The target was a DUF952 domain-containing protein from Cytophagia.

Target sequence: MIYHIVTPEQWAPFEYAPSYKSETFDTETFIHCSTQTQIAGVLERYYGGTANLLLMHIDESRLTSPLLYEPAPNGTELFPHVYGPINSEAIVELGWLKKEGKIL

Starting antibody Fv, with VH and VL each numbered sequentially: VH: EVQLVQSGAEVKKPGSSVKVSCKASGGTFKDFTFSWVRQAPGQGLEWMGVIVAINGVTNYAQKFQGRVTITADESTSTAYMELSSLRSEDTAVYYCARRDISKASPLIDYWGQGTLVTVSS VL: NFMLTQPHSVSESPGKTVTISCTRSSGNIGSYPVQWYQQRPGSAPTTVIYENDKRPSGVPDRFSGSIDSSSNSASLTISGLKTEDEADYYCQSYDLSSRSQVFGGGTKLTVL

Modelled complex:
């Protein structure tokens, strides 16, 4: 299981779609994901000022796009990167990570 | 003033098709989803499908997969629902409903007045 | 894939309070926001509650919504019942597995 953090506004156009693309996909060519243990650190570093966040639960065995574990720039920790759209069958849960400023 | 104005009532024979229109006024058409919901006489509301106006994505309830087509025409601010291979069980009032996707809210703010489709031999 | 189950009918006297339940058959009621629609005879539905407990502009505050994780249900509560509240009421939620909207079976409210 890998995870992707998304705002409700970023998710809304894809709610009914056959696949999902992150806002940075067209420039980076991959979607940033996290392992379960990486979520807290990503949330703290990148999302402290965002009031509402959803957590996408992705079944990696159902992915149709390549999955690579790669370091962030200037880092050694490996993060899951999906090189393509995330097909809707791989998205098995969507829950609140943060709602109205409260981590859940 | 926001309105969703649907096409008039129709009487159809079994095996034929019907296409219902839903003309939207107010707001920017591409900011919305347009859902279609039907109600058979004396029955509850049944979701049929949706179109996301900004990207053209559609999805249909499994029950209607292969028989329903939902489209949108931005130039006329009109959503359409076409149901094919009609049978008597398709006799219902068909509603369109609008949701503002730019607000990331599940709120349906407006419903059309409904279109009665009667399927009779 | 889940169902939303509502009582077929409820009744109560003017000025009293009624609660209409909406029970989710599988998964968690709290996973996706619950909406409530009012439909008067011969009319299109209108939204009375969205996001579990929020009212659209123009809906009176005697309409309230809640969810209860222990019973896996949502509730619509109408206090100070008026005769114009006599209508059918539907709950609705999103099903991620099918990318679909699910309606409850509906509840006929009679105000006597």
């Amino acid at each position: 299981m890998i995870y992707h953090i998304v705002t409700p506004e970023q998710w809304a156009p894809f709610e009914y779609a056959p696949s999902y693309k992150s806002e940075t996909f067209d420039t980076e060519t991959f979607i940033h994901c996290s392992t379960q243990t990486q979520i807290a650190g990503v949330l703290e570093r990148y999302y402290g000022g965002t009031a509402n966040l959803l957590l996408m639960h992705i079944d990696e065995s159902r992915l149709t796009s390549p999955l690579l574990y790669e370091p962030a720039p200037n880092g050694t920790e490996l993060f899951p990167h999906v090189y393509g759209p995330i097909n809707s069958e791989a998205i098995v849960e969507l829950g609140w990570l943060k709602k109205e400023g409260k981590i859940l | 003033e926001v309105q969703l104005v649907q096409s008039g009532a129709e009487v159809k024979k079994p095996g034929s098709s019907v296409k219902v229109s839903c003309k939207a006024s107010g707001g920017t058409f591409k900011d919305f989803t347009f859902s279609w919901v039907r109600q058979a006489p004396g029955q509850g509301l049944e979701w049929m499908g949706v179109i996301v106006a900004i990207n053209g994505v559609t999805n249909y309830a499994q029950k209607f997969q292969g028989r329903v087509t939902i489209t949108a025409d931005e130039s006329t601010s009109t959503a359409y629902m076409e149901l094919s291979s009609l049978r008597s069980e398709d006799t219902a009032v068909y509603y369109c409903a609008r949701r503002d996707i730019s607000k990331a809210s599940p709120l349906i703010d407006y419903w059309g007045q409904g279109t009665l489709v009667t399927v009779s031999s | 894939n889940f169902m939303l189950t509502q009582p077929h009918s409820v009744s109560e006297s003017p000025g009293k309070t009624v609660t209409i339940s909406c029970t989710r058959s599988s998964g968690n009621i709290g996973s996706y926001p619950v909406q409530w629609y009012q439909q008067r005879p011969g009319s299109a539905p209108t939204t009375v509650i969205y996001e579990n407990d929020k009212r659209p502009s123009g809906v009176p505050d005697r309409f309230s919504g809640s969810i209860d994780s222990s019973s896996n249900s949502a509730s619509l509560t109408i206090s100070g019942l008026k005769t114009e509240d006599e209508a059918d009421y539907y709950c609705q939620s999103y099903d991620l597995s099918s990318r679909s909207q699910v309606f409850g079976g509906g509840t006929k409210l009679t105000v006597l």

All structures and effects on binding described here are a computational model's estimates, plausible perhaps, but never measured.

## Mutant 1

VH Val52Lys, VL Ser31Asp and VL Tyr94Lys together greatly reduced predicted binding. The first two positions had only grazed the target, whereas Tyr94, in CDR-L3, had packed against target Glu15 and hydrogen-bonded to its backbone. Losing that tyrosine may have mattered most, but the mutant could not be placed reliably and the three effects were inseparable.

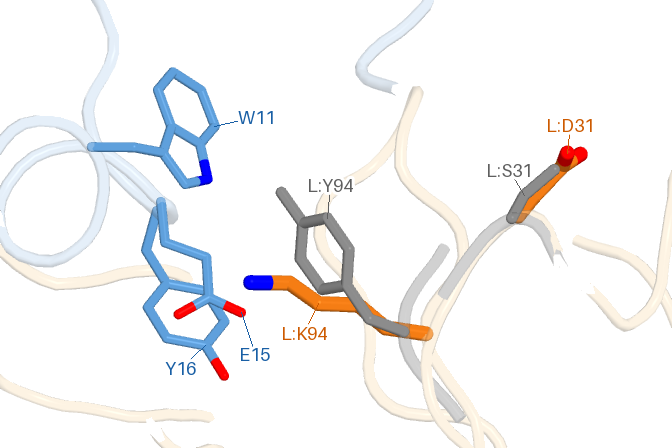
VL Tyr94Lys and Ser31Asp are laid onto the incumbent's pose, with old side chains gray, new ones orange, and target Trp11, Glu15 and Tyr16 blue. Each close-up shows one of several predicted models, with close polar atoms joined by dashes; the text counts only contacts that most of the models share.

## Mutant 2

VH Thr33Ile, in CDR-H1, left predicted binding essentially unchanged. Threonine had made no steady contact, while isoleucine reached target Tyr16, and VL Glu51 gained a salt bridge to target Lys99. VH Trp47 lost its own contact with Tyr16, perhaps cancelling these gains. The mutation was not kept.

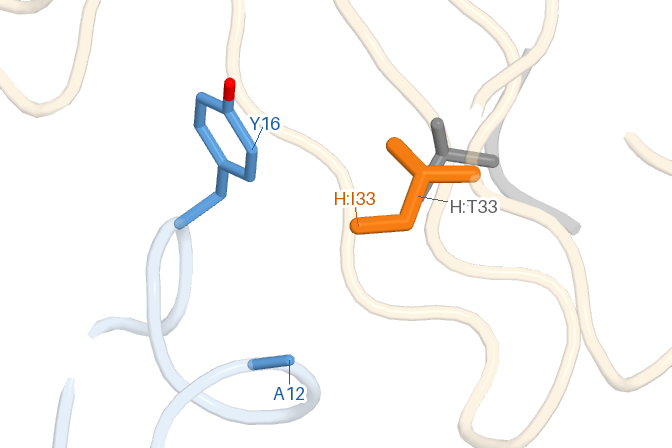
VH Thr33Ile is shown with target Ala12 and Tyr16.

## Mutant 3

The combination of VH Asn55Ile, VH Ala104Val and VL Arg99Glu was strongly disfavored by the calculation, and no dependable complex emerged. Asn55 had hydrogen-bonded to the backbone of target Pro13, which an isoleucine side chain cannot do. Ala104 had rested on the target's helical Pro8 and Glu9. VL Arg99 had lain against target Tyr16 and Ser88, bonding to the latter's backbone. Any of the three changes could have been responsible.

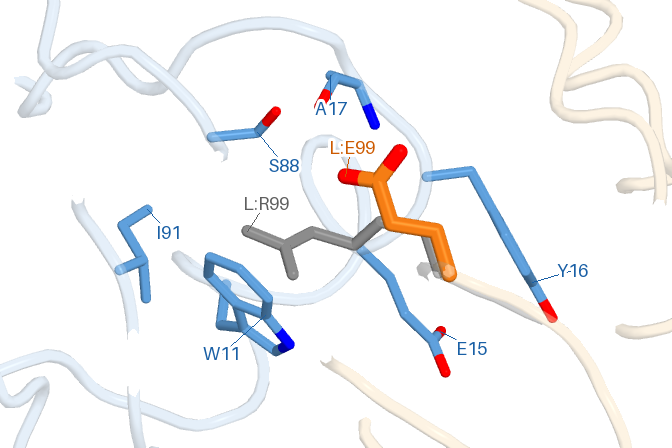
VL Arg99Glu is overlaid on the incumbent's pose near target Glu15, Tyr16 and Ser88.

## Mutant 4

With VL Tyr94Met alone, the antibody was expected to be a much weaker binder. Its position on the target became uncertain. Methionine lacks both the ring and the hydroxyl of tyrosine, and in this background nothing apparently made up for the original packing and hydrogen bond at target Glu15.

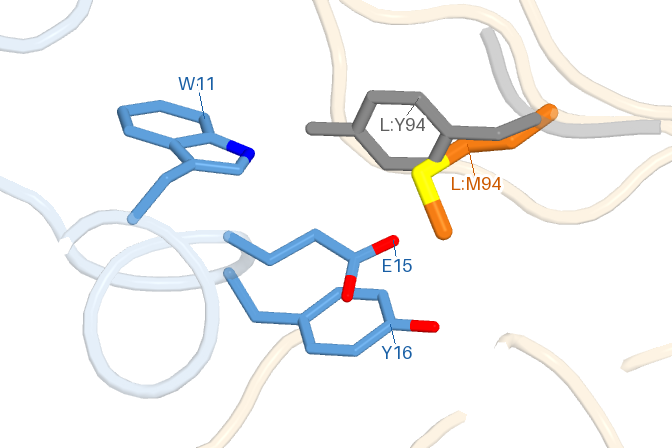
VL Tyr94Met is laid onto the incumbent's pose beside target Trp11, Glu15 and Tyr16.

## Mutant 5

Predicted binding fell sharply with VH Ile108Lys, in CDR-H3. The isoleucine had no steady target contact and the mutant had no reliable placement, so contacts did not explain the loss. A charge at this hydrophobic position may have disturbed the loop's support.

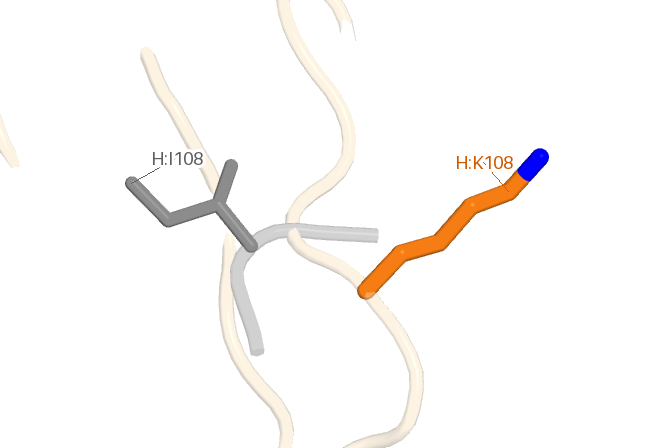
VH Ile108Lys is shown on the incumbent's pose, with no target residue near enough to draw.

## Mutant 6

VL Tyr94Arg was disfavored by the calculation. Arginine kept the packing and backbone hydrogen bond at target Glu15, added a salt bridge to it and reached target Tyr16. Elsewhere, gains such as a backbone bond between VL Ser31 and target Leu94 came with lost packing by VH Trp47, VH Ala104 and VL Leu96 on target Tyr16, Glu9 and Ile91, respectively. The new charge pair seemingly did not pay for that rearrangement.

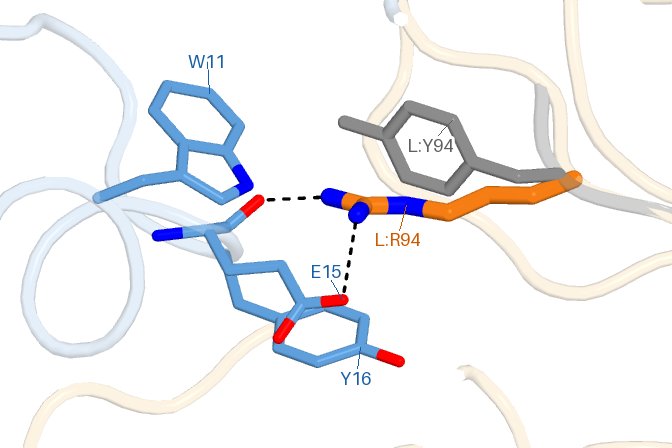
VL Tyr94Arg appears with target Trp11, Glu15 and Tyr16, with the incumbent laid onto the new pose.

## Mutant 7

VL Arg99Trp, in CDR-L3, greatly reduced predicted binding. No trustworthy bound arrangement was found. A rigid indole probably could not follow the arginine's path along target Tyr16 to the backbone of Ser88.

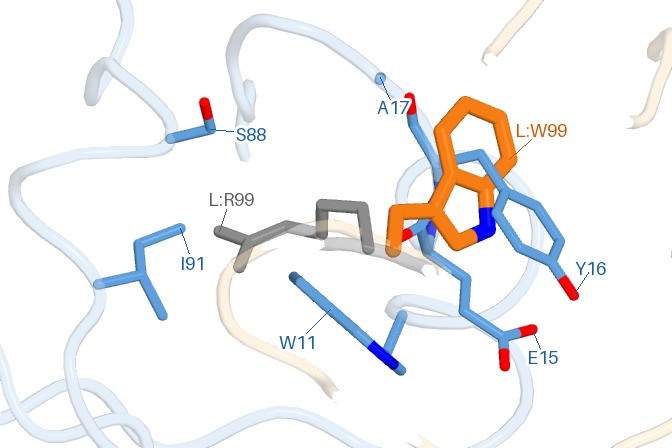
VL Arg99Trp is overlaid on the incumbent's pose near target Tyr16, Ser88 and Ile91.

## Mutant 8

A mutant carrying VH Arg99Trp, VL Tyr32Met and VL Leu96His was expected to be a far weaker binder. It gave up the side chains that had formed a salt bridge with target Glu15, a hydrogen bond to the backbone of target Leu94, and packing along target Ile91 to Glu93, respectively. Without a credible complex or separate mutations, the loss could not be apportioned.

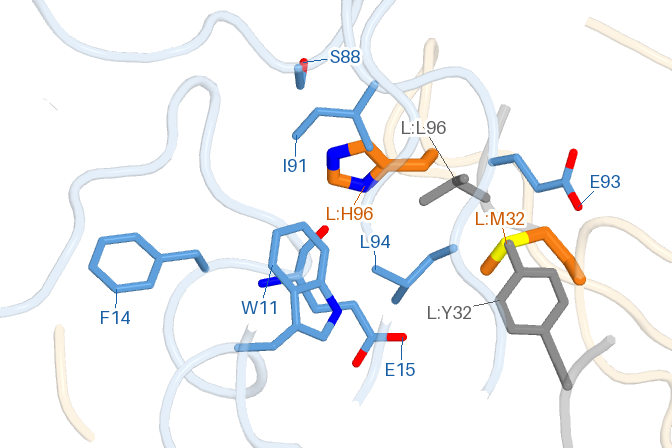
VL Leu96His and Tyr32Met are shown with target Glu15, Ile91, Glu93 and Leu94.

## Mutant 9

The calculation heavily disfavored VH Val50Lys, VH Ala104Tyr and VL Arg99Gly together, leaving the binding mode unresolved. Lysine put a charge where valine had packed against target Tyr16, tyrosine added bulk beside target Pro8 and Glu9, and glycine removed the side chain that reached target Ser88. Each was a plausible liability.

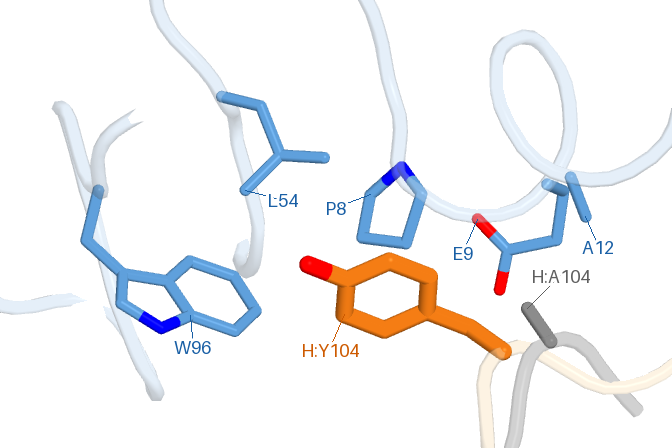
VH Ala104Tyr is laid onto the incumbent's pose among target Pro8, Glu9, Ala12 and Trp96.

## Mutant 10

After VH Val57Phe, in CDR-H2, predicted binding was much reduced. Valine had fitted against target Tyr16 and Ala17. The mutant could not be positioned with confidence, suggesting too little room for a phenyl ring beside that loop.

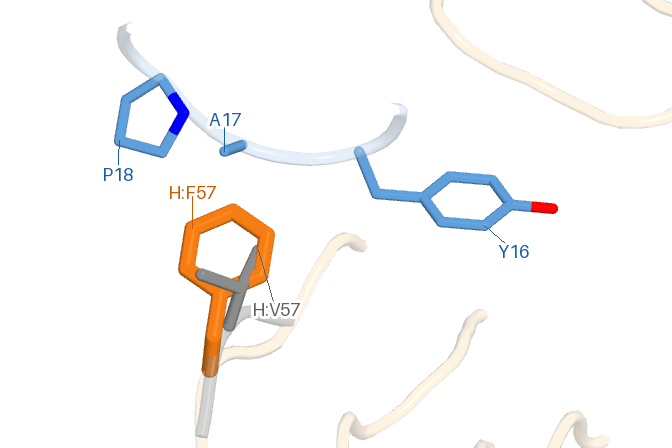
VH Val57Phe is overlaid on the incumbent's pose beside target Tyr16, Ala17 and Pro18.

## Mutant 11

VL Arg99Lys was strongly disfavored by the calculation and gave no reliable complex. Since lysine kept the positive charge, the fit at target Tyr16 and Ser88 probably depended on arginine's reach and its flat, hydrogen-bonding guanidinium group. The starting design remained the incumbent.

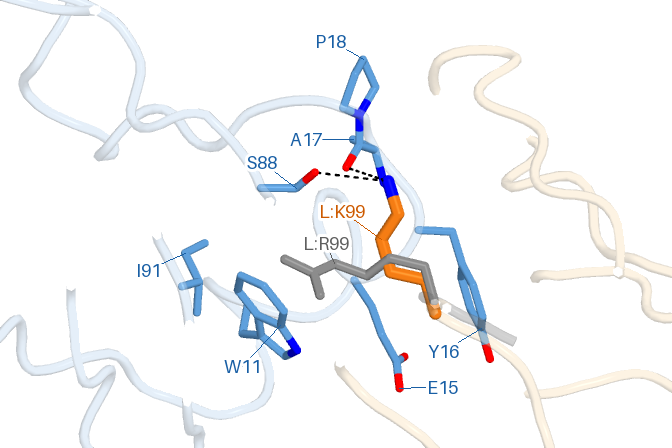
VL Arg99Lys is shown with target Tyr16, Ala17, Pro18 and Ser88.

## Mutant 12

VH Ala104Gly, VL Pro33Phe and VL Tyr94Met together improved predicted binding, and this mutant became the incumbent. In CDR-L1, where proline had made no steady contact, Phe33 packed against the target's hydrophobic strand residues Leu54 and Trp96. Gly104 only brushed the target helix. Met94 lost the hydrogen bond to target Glu15 but lay against both Glu15 and Tyr16.

VL Ser31 also gained contacts with target Glu93 and Leu94, and VL Tyr32 bonded to target Trp11, while some packing on target Ala17 and Ile91 was lost. Tyr94Met had been strongly disfavored alone, so its companions apparently compensated for it or changed its setting.

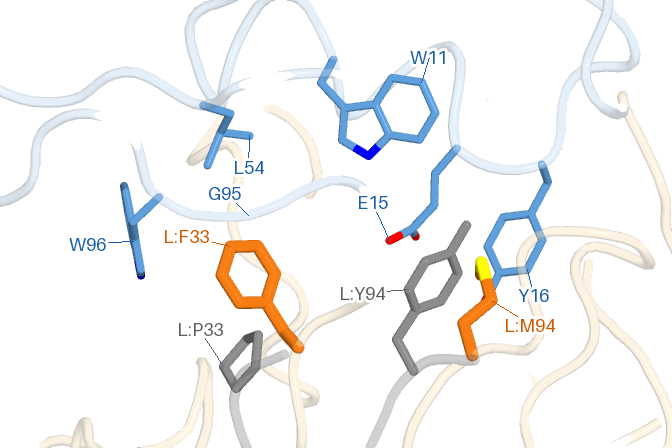
VL Tyr94Met and Pro33Phe are shown with target Glu15, Tyr16, Leu54 and Trp96.

## Mutant 13

Adding VH Thr58Ile, in CDR-H2, was expected to give a stronger binder, and it was carried forward. Neither residue made a steady target contact, so the effect was presumably indirect. Neighboring VH Val57 regained target Ala17 and VL Gln101 packed against target Tyr16, although VL Leu96 lost target Val92.

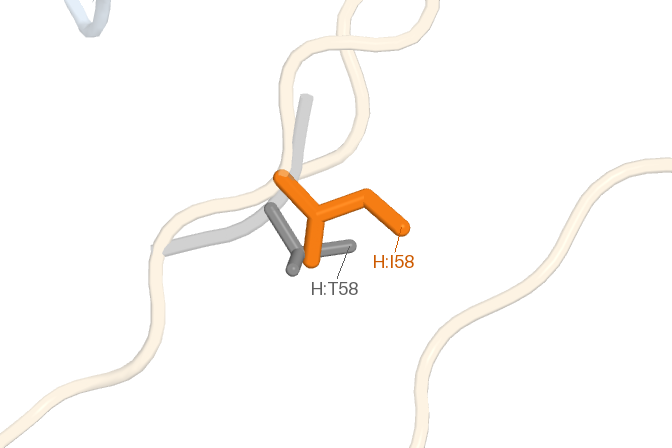
VH Thr58Ile is shown with no target residue close enough to draw.

## Mutant 14

VH Ile58Thr, VH Gly104Ser and VL Met94Phe sharply reduced predicted binding. The antibody shifted: Ser104 made no steady contact, Phe94 kept target Tyr16 but not Glu15, and VH Ile101 came away from target Ala12 and Pro13. Restoring Thr58 undid a favorable mutation, though its share of the loss was unknown.

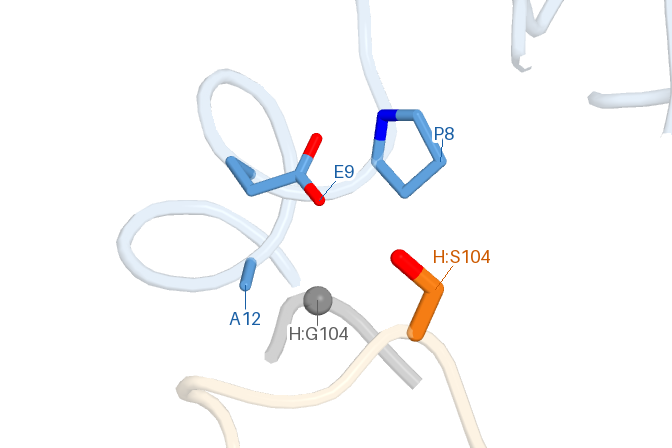
VH Gly104Ser is shown with target Pro8, Glu9 and Ala12.

## Mutant 15

The single reversion VH Gly104Ala was strongly disfavored by the calculation. The antibody moved, taking this CDR-H3 residue from target Pro8, Glu9 and Ala12 to glancing contact with Trp11, Ile91 and Leu94. VH Trp47 and VL Arg99 both lost target Tyr16. Alanine had been accommodated in the starting design, so the incumbent's fit seemed to have come to depend on glycine's small size or backbone freedom.

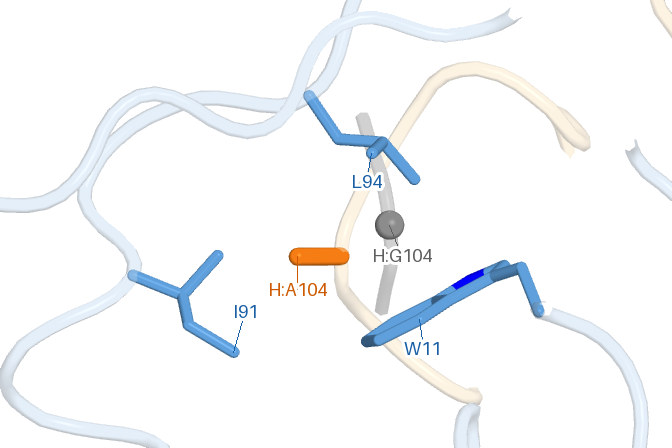
VH Gly104Ala appears with target Trp11, Ile91 and Leu94, with the incumbent laid onto the new pose.

## Mutant 16

VL Tyr32Phe, in CDR-L1, was expected to make a much weaker binder. Tyrosine had hydrogen-bonded to target Trp11 and Glu15 while packing against both and Leu94. Phenylalanine lay along target Val92 to Leu94 instead. The hydroxyl, the only group removed, probably anchored the ring toward the helix.

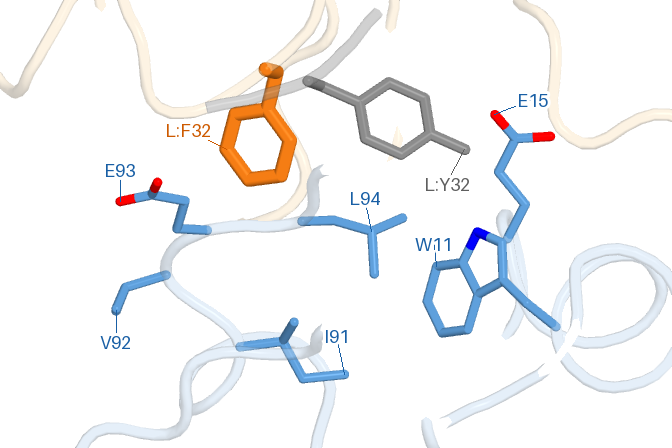
VL Tyr32Phe is shown with target Trp11, Glu15, Val92, Glu93 and Leu94.

## Mutant 17

Predicted binding was greatly reduced by VL Arg99Tyr. In the incumbent, arginine had bonded to the backbone of target Phe14 and Glu15 and packed against Tyr16 and Ser88. The mutant sat differently on the target, with tyrosine merely skimming Pro13, which again suggested a specific need for arginine.

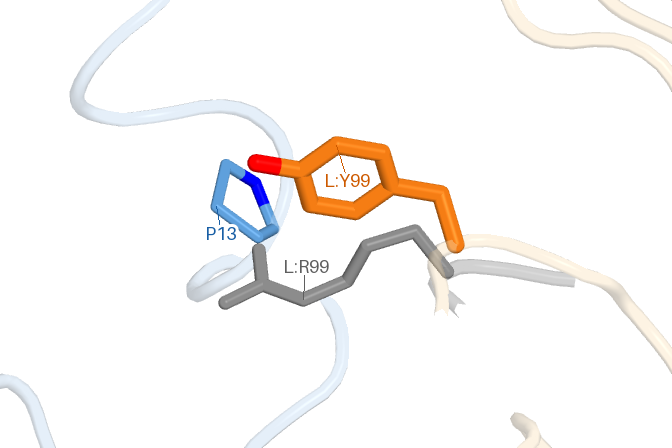
VL Arg99Tyr appears with target Pro13, with the incumbent laid onto the new pose.

## Mutant 18

VL Gln101Glu, in CDR-L3, was favored by the calculation and was kept. Glutamate preserved glutamine's packing and hydrogen bond with target Tyr16. VH Arg99 exchanged its salt bridge to target Glu15 for a hydrogen bond to Tyr16, VL Ser31 gained a bond to the backbone of target Val92, and VH Trp47 lost Tyr16. The carboxylate may have accepted the tyrosine's hydrogen bond more strongly, or helped reorient VH Arg99.

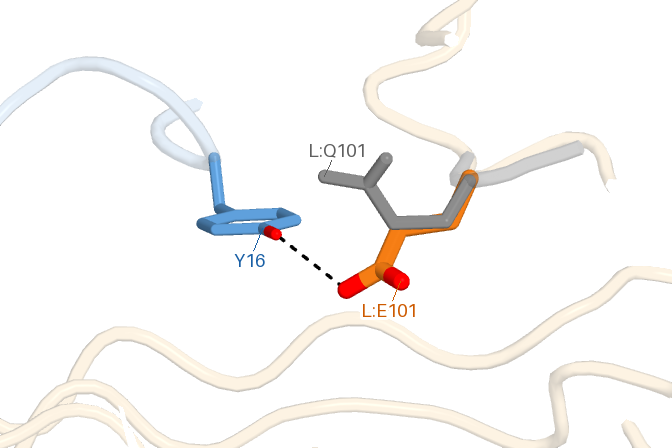
VL Gln101Glu is shown with target Tyr16.

## The resulting design

Mutant 18 was the best overall and was expected to be a far stronger binder than the start. It carried VH Thr58Ile and Ala104Gly with VL Pro33Phe, Tyr94Met and Gln101Glu.

Final sequence: VH: EVQLVQSGAEVKKPGSSVKVSCKASGGTFKDFTFSWVRQAPGQGLEWMGVIVAINGVINYAQKFQGRVTITADESTSTAYMELSSLRSEDTAVYYCARRDISKGSPLIDYWGQGTLVTVSS VL: NFMLTQPHSVSESPGKTVTISCTRSSGNIGSYFVQWYQQRPGSAPTTVIYENDKRPSGVPDRFSGSIDSSSNSASLTISGLKTEDEADYYCQSMDLSSRSEVFGGGTKLTVL

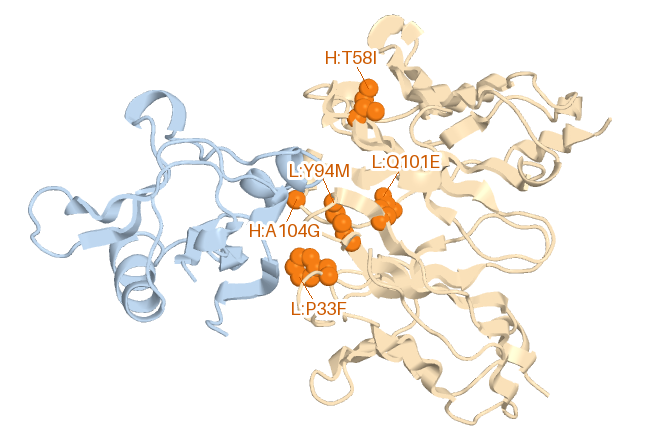
The whole final complex is shown with the target pale blue, the binder pale orange and the side chains that differ from the start as orange spheres.

The predictions favored a binder that surrounded target Tyr16, with compact valines at VH 50, 52 and 57, hydrogen bonds from VH Arg99 and VL Glu101, and VL Arg99 spanning from that loop to target Ser88. Along the target's strands, they favored a design in which VL Ser31 bonded to the backbone and an aromatic VL Phe33 covered Leu54 and Trp96, though neither was changed alone. VL Tyr32 linked strand to helix and appeared to need its hydroxyl. Glycine at VH 104 and isoleucine at VH 58 were preferred in this setting despite little or no direct contact.

The predictions argued against replacing VL Arg99, even with lysine, and against phenylalanine at VH 57, lysine at VH 108 or restoring a side chain at VH 104. At VL 94, tyrosine was preferred over methionine or arginine in the starting background, and methionine was favored only in company with VH Gly104 and VL Phe33.